# Designing a minibinder for a Corynebacterium resolvase-type recombinase

The target is a resolvase/invertase-type recombinase catalytic domain-containing protein from Corynebacterium.

Target sequence: MHPVFVTRPVRSVEDLGAAIIVVAYGRAAAETRPVPRNLDALADLLRETQVRRVVVTDWRVPEASIGGLLDVFADTGVELTH

Starting binder: SLSKKEKIEIVFKVLRKGKKEGIAQAKKDGASPAKIARIRRNFGNAPDEFLEIVEHQEKPAGEPMPLEDMLKIARAMIKVIVSQ

Co-folded model of the target and the binder:
Amino acid sequence: MHPVFVTRPVRSVEDLGAAIIVVAYGRAAAETRPVPRNLDALADLLRETQVRRVVVTDWRVPEASIGGLLDVFADTGVELTH
Amino acid sequence: SLSKKEKIEIVFKVLRKGKKEGIAQAKKDGASPAKIARIRRNFGNAPDEFLEIVEHQEKPAGEPMPLEDMLKIARAMIKVIVSQ
Repeated sequence: MHPVFVTRPVRSVEDLGAAIIVVAYGRAAAETRPVPRNLDALADLLRETQVRRVVVTDWRVPEASIGGLLDVFADTGVELTH
Repeated sequence: SLSKKEKIEIVFKVLRKGKKEGIAQAKKDGASPAKIARIRRNFGNAPDEFLEIVEHQEKPAGEPMPLEDMLKIARAMIKVIVSQ
């Protein structure tokens, strides 16, 4: 499976989830699909889509939020590069 | 407005430049011969990998990928390859 490259800025769980949904399900489906609003919802999305690697090209996640995101990727076995 | 072919040609030039500069820097940093060989191999695969990424992400997006996004992907690929 190819890595998912996120080219838009990522500041939050919502930004990351929205980008993954477009790549996994397409733009039309993404317009009706709920964006994950918390870390548990993001983890569920990662498991559902079976993405293996995510590469973020423009990382703007606040310092206080980084640990939670890293934990989600570690718990789901998905590689995160930023 | 650039065609898809013209955008890809620009990106391939960026990948070739990134390969030359990345390998030179890795050698200055004392990378082992095995690490240099792995970096060269991964750069050899990068053009085909880039085309697959564009196809995989452009189709679900429902629109041609702009050059700006292609360049962001290429720069990220160079960074990943050199750091491995």

Every structure and binding effect here is a computer model's estimate, and none has been measured.

## Around the target's Thr7 and Arg27

What happens when the first step swaps binder Glu49 to Lys and Lys72 to Gln? Glu49, in helix 2, has no steady target contact. Lys72, in helix 3, lies against target Thr7 and Thr57 and hydrogen-bonds to the Thr7 backbone.

Prediction: The pair scores far below the starting design, which remains the baseline. Lys49 makes no steady contact. Gln72 touches both threonines but bonds to Thr57 instead, and binder Lys79 loses its bond to the target's His82 backbone. These changes may matter, though neither swap is isolated.

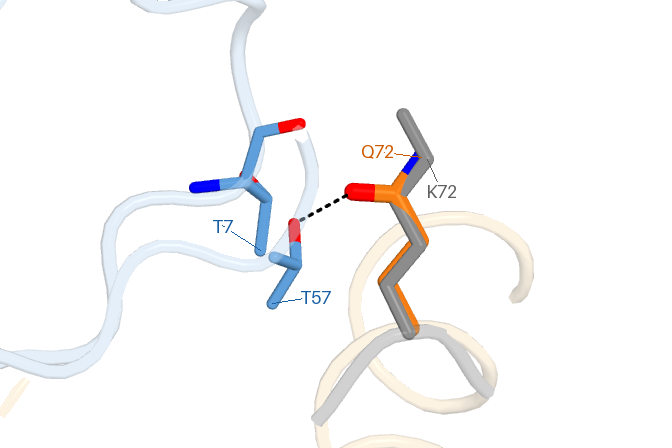
Lys72 to Gln beside target Thr7 and Thr57, with the old side chain gray, the new one orange and target residues blue. Only one of the repeated predictions is pictured each time, with dashes for its possible hydrogen bonds; some don't hold up in repeat predictions, and the text doesn't count them.

What about Lys72 to Arg, which keeps a positive charge beside those threonines?

Prediction: This swap is expected to reduce affinity and is dropped. Arg72 touches both threonines, but the backbone bond disappears, as does binder Asp69's bond to target Thr7. Its broad charged tip also approaches target Arg8, suggesting repulsion.

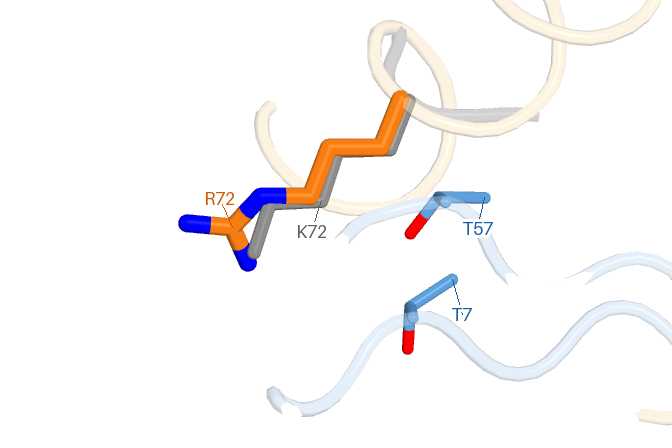
Lys72 to Arg beside target Thr7 and Thr57.

Binder Ala61, at the end of helix 2, bonds through its backbone to target Arg27. What does Ala61 to Glu do?

Prediction: It is predicted to destabilize the complex severely, so Ala stays. Glu61 only grazes target Arg27 and Ala28 and forms no salt bridge. Its backbone bond is gone, along with binder Pro60's hold on target Val23 and Arg27. The added charge may disturb this end of the helix.

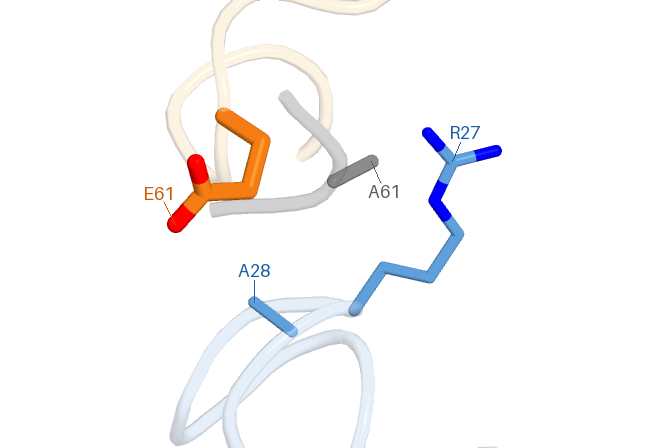
Ala61 to Glu near target Arg27 and Ala28, with the old binder laid onto the new pose.

Binder Ile73, in helix 3, rests against target Phe5 and Thr7. How does Ile73 to Leu compare?

Prediction: Leu scores far below the baseline and is set aside. It touches the same residues, but the binder shifts. Its Gln57 stops packing against target Phe5 and Val23 and gains Thr7, its Glu52 leaves target His2, and its Val80 reaches Phe5. Leu branches farther from the backbone than Ile, and that shape probably changes how the helices sit.

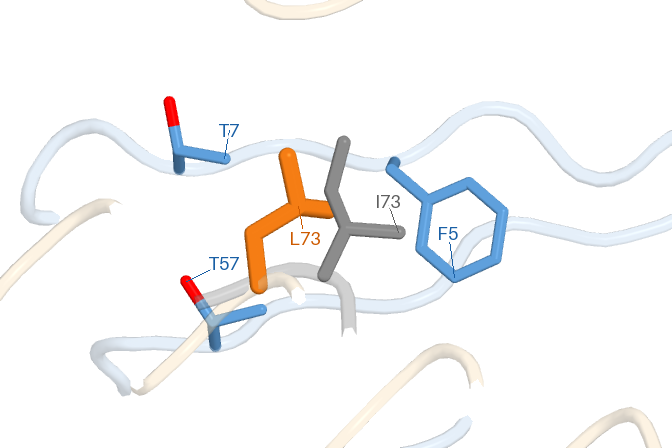
Ile73 to Leu with target Phe5, Thr7 and Thr57.

In the loop after helix 2, binder Glu63 forms a salt bridge with target Arg27. What follows from Glu63 to Asp?

Prediction: Affinity is expected to stay about level, and the baseline keeps Glu. Asp63 makes the same bridge, so the loop seems to accommodate a shorter acid.

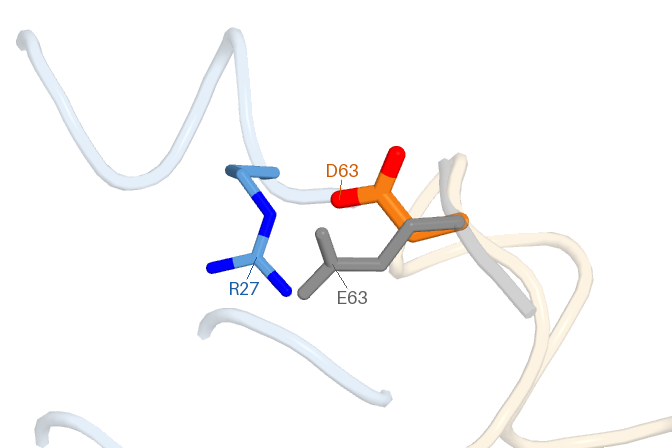
Glu63 to Asp beside target Arg27.

Binder Asp69, in helix 3, touches and hydrogen-bonds to target Thr7, while Lys72 bonds to that residue's backbone. What if Asp69 to Tyr comes with Lys72 to Asn?

Prediction: The variant scores far below the baseline and is discarded. The model cannot place it confidently, so its contacts are unknown. Replacing both of Thr7's bonding partners is a plausible cause.

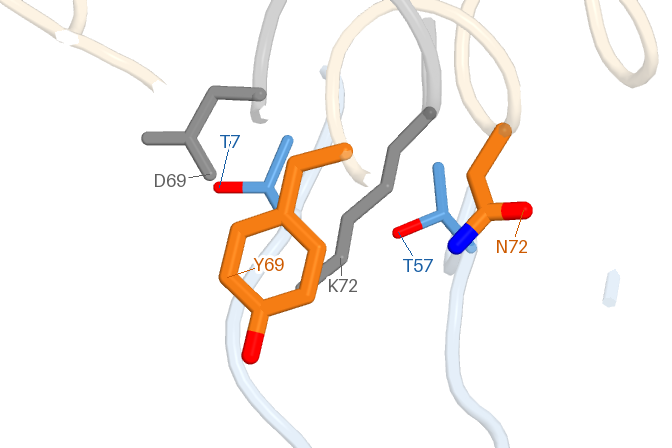
Asp69 to Tyr and Lys72 to Asn with target Thr7 and Thr57.

And what if Asp69 to Arg reverses the charge next to target Thr7?

Prediction: A large loss of affinity is expected, and Asp stays. Arg69 touches Thr7 without bonding to it and comes close to target Arg8. The binder shifts, its Gln57 again trading target Phe5 and Val23 packing for Thr7. The missing bond and like charges probably both contribute.

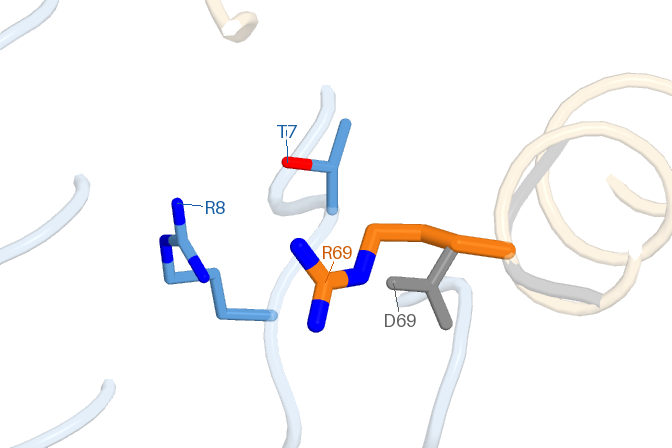
Asp69 to Arg near target Thr7 and Arg8, with the old binder laid onto the new pose.

## Helix 3 opposite the target's strands

What comes of pairing binder Val11 to Ala with Ala76 to Gly? Val11, in helix 1, has no steady target contact, while Ala76, in helix 3, sits against target Phe5.

Prediction: This step is predicted to stabilize the complex, and both swaps enter the baseline. Ala11 still has no steady contact. Gly76 only brushes target Phe5 and Val55, while binder Val80 now meets target Thr81. Losing a methyl group may let helix 3 settle closer, but the credit belongs to the pair.

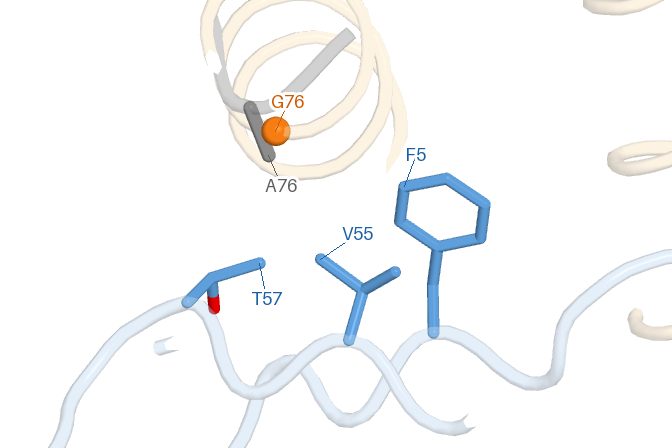
Ala76 to Gly with target Phe5, Val55 and Thr57.

Binder His56, in helix 2, leans on target His2, and Gly76 skims target Phe5 and Val55. How do His56 to Thr and Gly76 to Ile fare together?

Prediction: They score far below the baseline and are dropped. No reliable bound arrangement emerges. Ile may crowd a spot where Ala and Gly fit, although Thr56 could also be responsible.

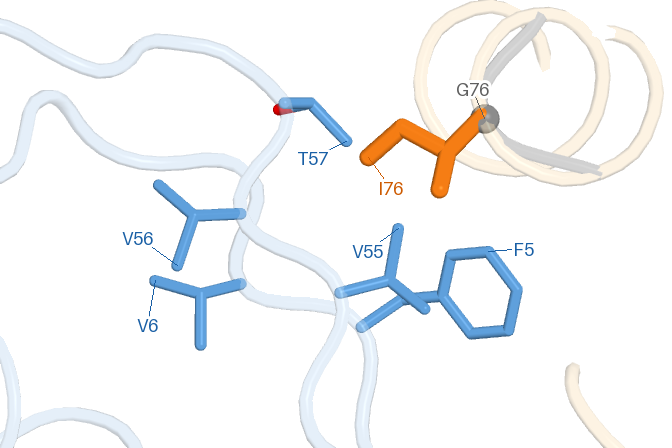
Gly76 to Ile with target Phe5, Val6, Val55, Val56 and Thr57, the variant laid onto the earlier design's pose.

## Helix 2 along the target's His2, Val23 and Arg27

What does Ala61 to Leu do where the binder's backbone bonds to target Arg27?

Prediction: It scores about even with the baseline and is not adopted. The backbone bond survives, though binder Glu63 loses its salt bridge to Arg27. Since Leu is tolerated, size alone seems unlikely to explain the result with Glu61.

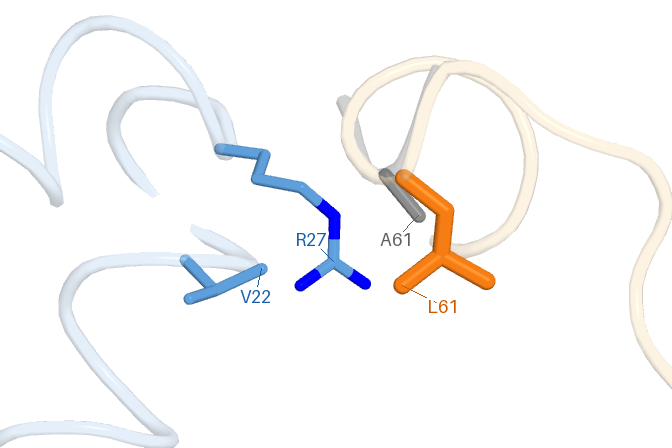
Ala61 to Leu near target Val22 and Arg27.

Binder Pro60, late in helix 2, touches target Val23 and shares a backbone-to-backbone hydrogen bond with target Arg27. What about Pro60 to Ala?

Prediction: The swap is expected to enhance affinity and joins the baseline. Ala60 keeps both contacts. Binder His56 now bonds to the Val23 backbone, and binder Val80 reaches target Arg53. Proline lacks the amide hydrogen used in helical bonding, so Ala may let the helix lie more comfortably against the target.

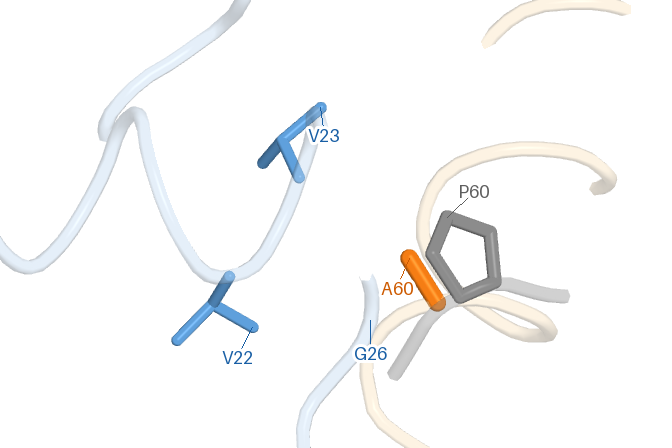
Pro60 to Ala with target Val22, Val23 and Gly26.

With binder His56 bonded to the target's Val23 backbone, what does His56 to Tyr change?

Prediction: Little change in affinity is expected, so His stays. Tyr56 makes the bond and also presses against Val23. Either polar ring appears able to serve here.

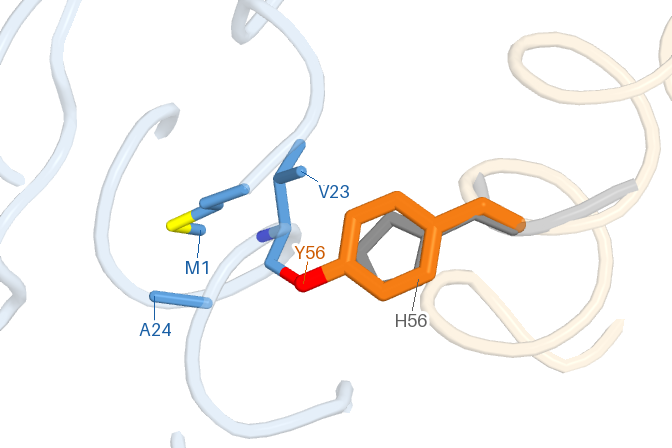
His56 to Tyr with target Met1, Val23 and Ala24.

Binder Glu52, in helix 2, now both touches and hydrogen-bonds to target His2. What happens with Glu52 to Leu?

Prediction: The two designs score about alike, and the baseline stands. Leu52 keeps the packing without the bond, which suggests that the bond adds little.

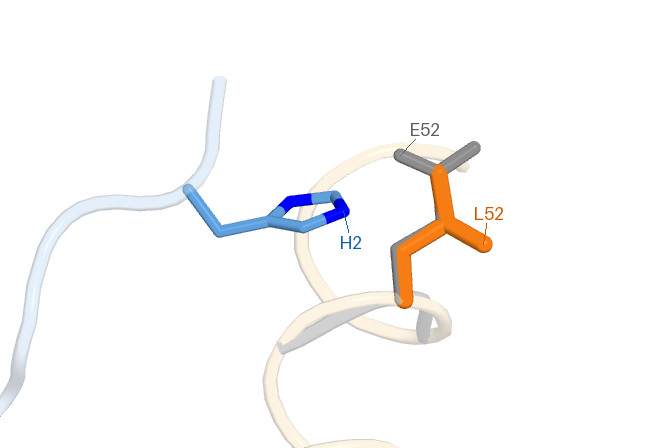
Glu52 to Leu beside target His2.

How about Glu52 to Gln, a neutral polar side chain at the same His2 contact?

Prediction: The complex is predicted to be about as stable, and Glu is retained. Gln52 also touches target His2 without bonding, while binder Lys79 stops packing against target His82. Position 52 apparently needs no negative charge.

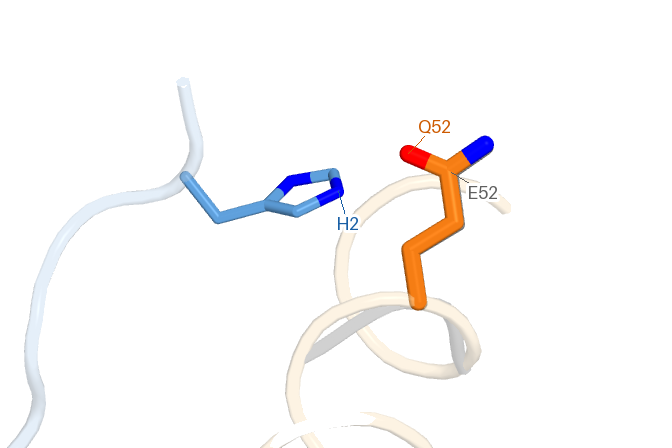
Glu52 to Gln beside target His2.

In this baseline, binder Glu49 only grazes target Pro3, and Glu63 hardly reaches target Arg27. What results from Glu49 to Arg plus Glu63 to Asp?

Prediction: The pair scores roughly level and is not kept. Neither new residue has a steady target contact, so both positions look peripheral. Tolerance of a positive charge at 49 also hints that Gln72 was the costlier swap in the first step.

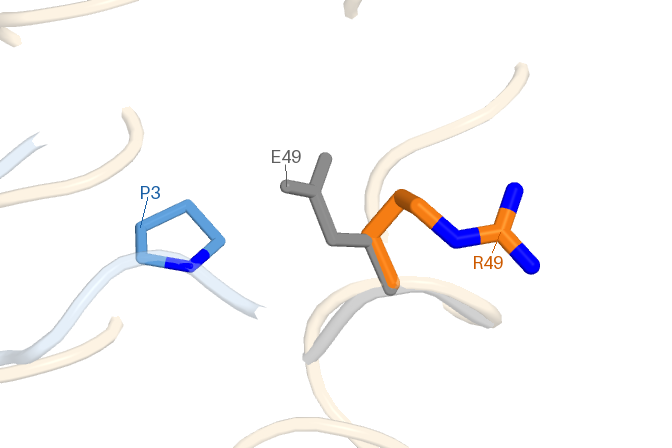
Glu49 to Arg near target Pro3.

## Around the target's Phe5

Binder Gln57, in helix 2, hydrogen-bonds to the target's Phe5 backbone and lies against Phe5 and Val23, while Glu63 brushes target Arg27. What do Gln57 to Met and Glu63 to Arg do together?

Prediction: They are predicted to destabilize the complex and are dropped. Met57 keeps only the Phe5 packing, Arg63 approaches target Arg8, and binder Asp69 loses its bond to target Thr7. Lost hydrogen bonds and charge repulsion are both plausible causes.

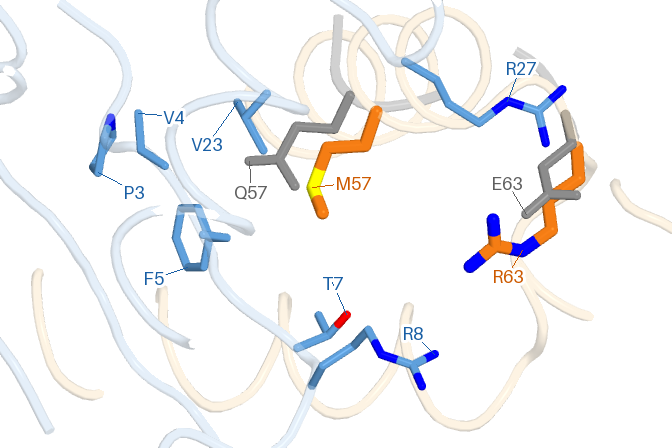
Gln57 to Met and Glu63 to Arg amid target Pro3, Val4, Phe5, Thr7, Arg8, Val23 and Arg27.

What if Gln57 to Val accompanies Asp69 to Thr, changing the binder residues bonded to the target's Phe5 backbone and Thr7?

Prediction: Affinity is expected to fall sharply, and the baseline holds. Val57 makes no steady contact, and Thr69 touches Thr7 without bonding. Binder Ala60 also lets go of target Val23 and Arg27. Val is probably too short to replace Gln, though the swaps cannot be separated.

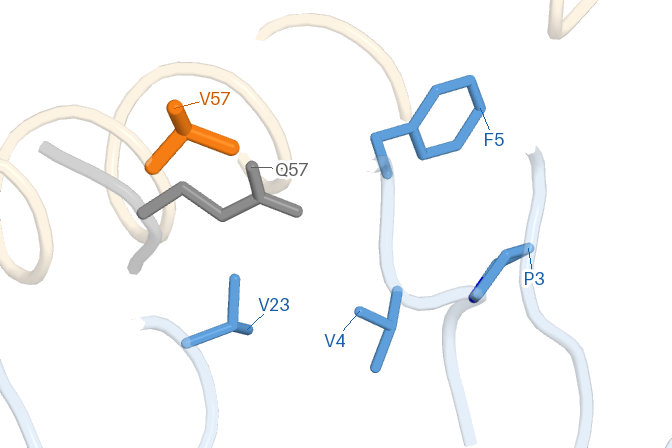
Gln57 to Val with target Pro3, Val4, Phe5 and Val23.

How do Gln57 to Phe and Ala61 to Tyr fare, replacing the binder residues that bond to the target's Phe5 backbone and to Arg27?

Prediction: The variant scores far below the baseline and is set aside. Phe57 meets target Thr7 and Val23 but loses Phe5. Tyr61 keeps the Arg27 bond and adds contact with target Val22. The new packing seemingly cannot make up for Gln's hydrogen bond, although Tyr61 may carry its own cost.

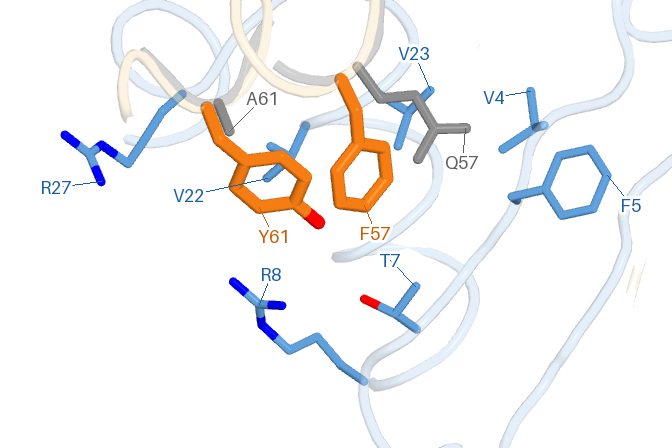
Gln57 to Phe and Ala61 to Tyr amid target Val4, Phe5, Thr7, Arg8, Val22, Val23 and Arg27.

Binder Ile73 now rests on target Phe5 alone, and Glu63 just skims target Arg27. What comes of Glu63 to His with Ile73 to Leu?

Prediction: This step is predicted to destabilize the complex greatly and is not kept. His63 has no steady contact. Leu73 touches Phe5, and binder Val80 gains target Val55, but binder Gln57 again stops packing against Phe5. The earlier result for Leu73 alone makes it the likelier cause.

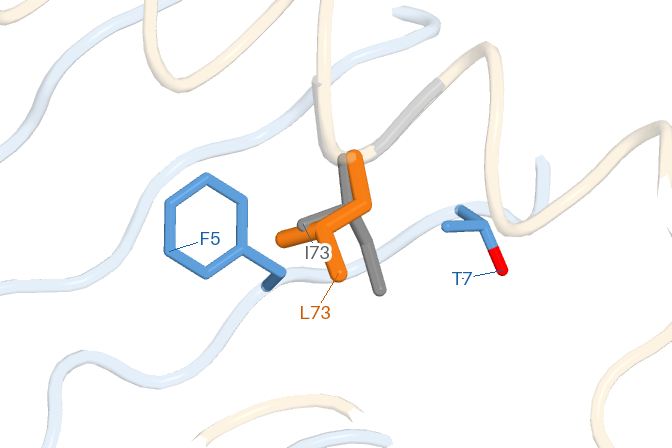
Ile73 to Leu with target Phe5 and Thr7.

## What the predictions favor

The best design carries Val11 to Ala, Pro60 to Ala and Ala76 to Gly. It scores far above the starting binder, and its interface is modelled with confidence.

Final binder: SLSKKEKIEIAFKVLRKGKKEGIAQAKKDGASPAKIARIRRNFGNAPDEFLEIVEHQEKAAGEPMPLEDMLKIARGMIKVIVSQ

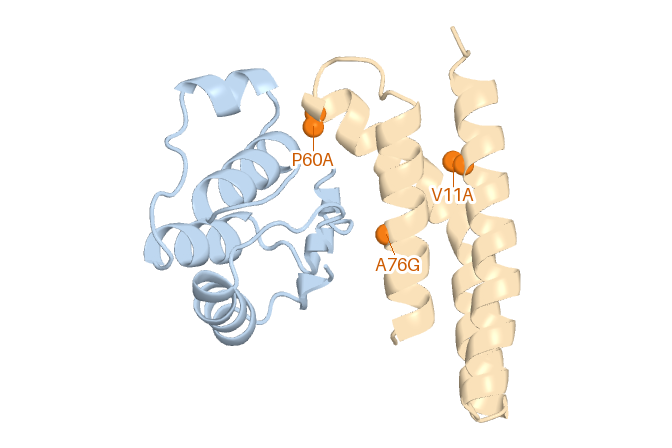
The final complex, with the target pale blue, the binder pale orange and side chains that differ from the start as orange spheres.

The predictions favor a close fit around target Phe5, supplied by binder Ile53, Gln57, Ile73 and Met77. Position 73 prefers Ile to Leu. Position 57 seems to need Gln's reach and backbone hydrogen bond, though its replacements all come paired with other swaps. At target Thr7, the favored partners are binder Asp69 and Lys72, both hydrogen-bonded to it.

Ala is favored over Pro at binder position 60, and the backbone at 60 and 61 holds target Arg27. A polar ring at 56 suits the target's Val23 backbone. Position 76 appears best kept small, with Gly favored in combination with Ala11, while binder Lys79 and Val80 extend the interface to target Arg53, Thr81 and His82.

Binder positions 49 and 52 allow some latitude, and 63 accepts either acid. The predictions argue against Glu at 61, probably against bulk at 76, and against Arg at 69, 72 and perhaps 63, where it approaches the target's Arg8.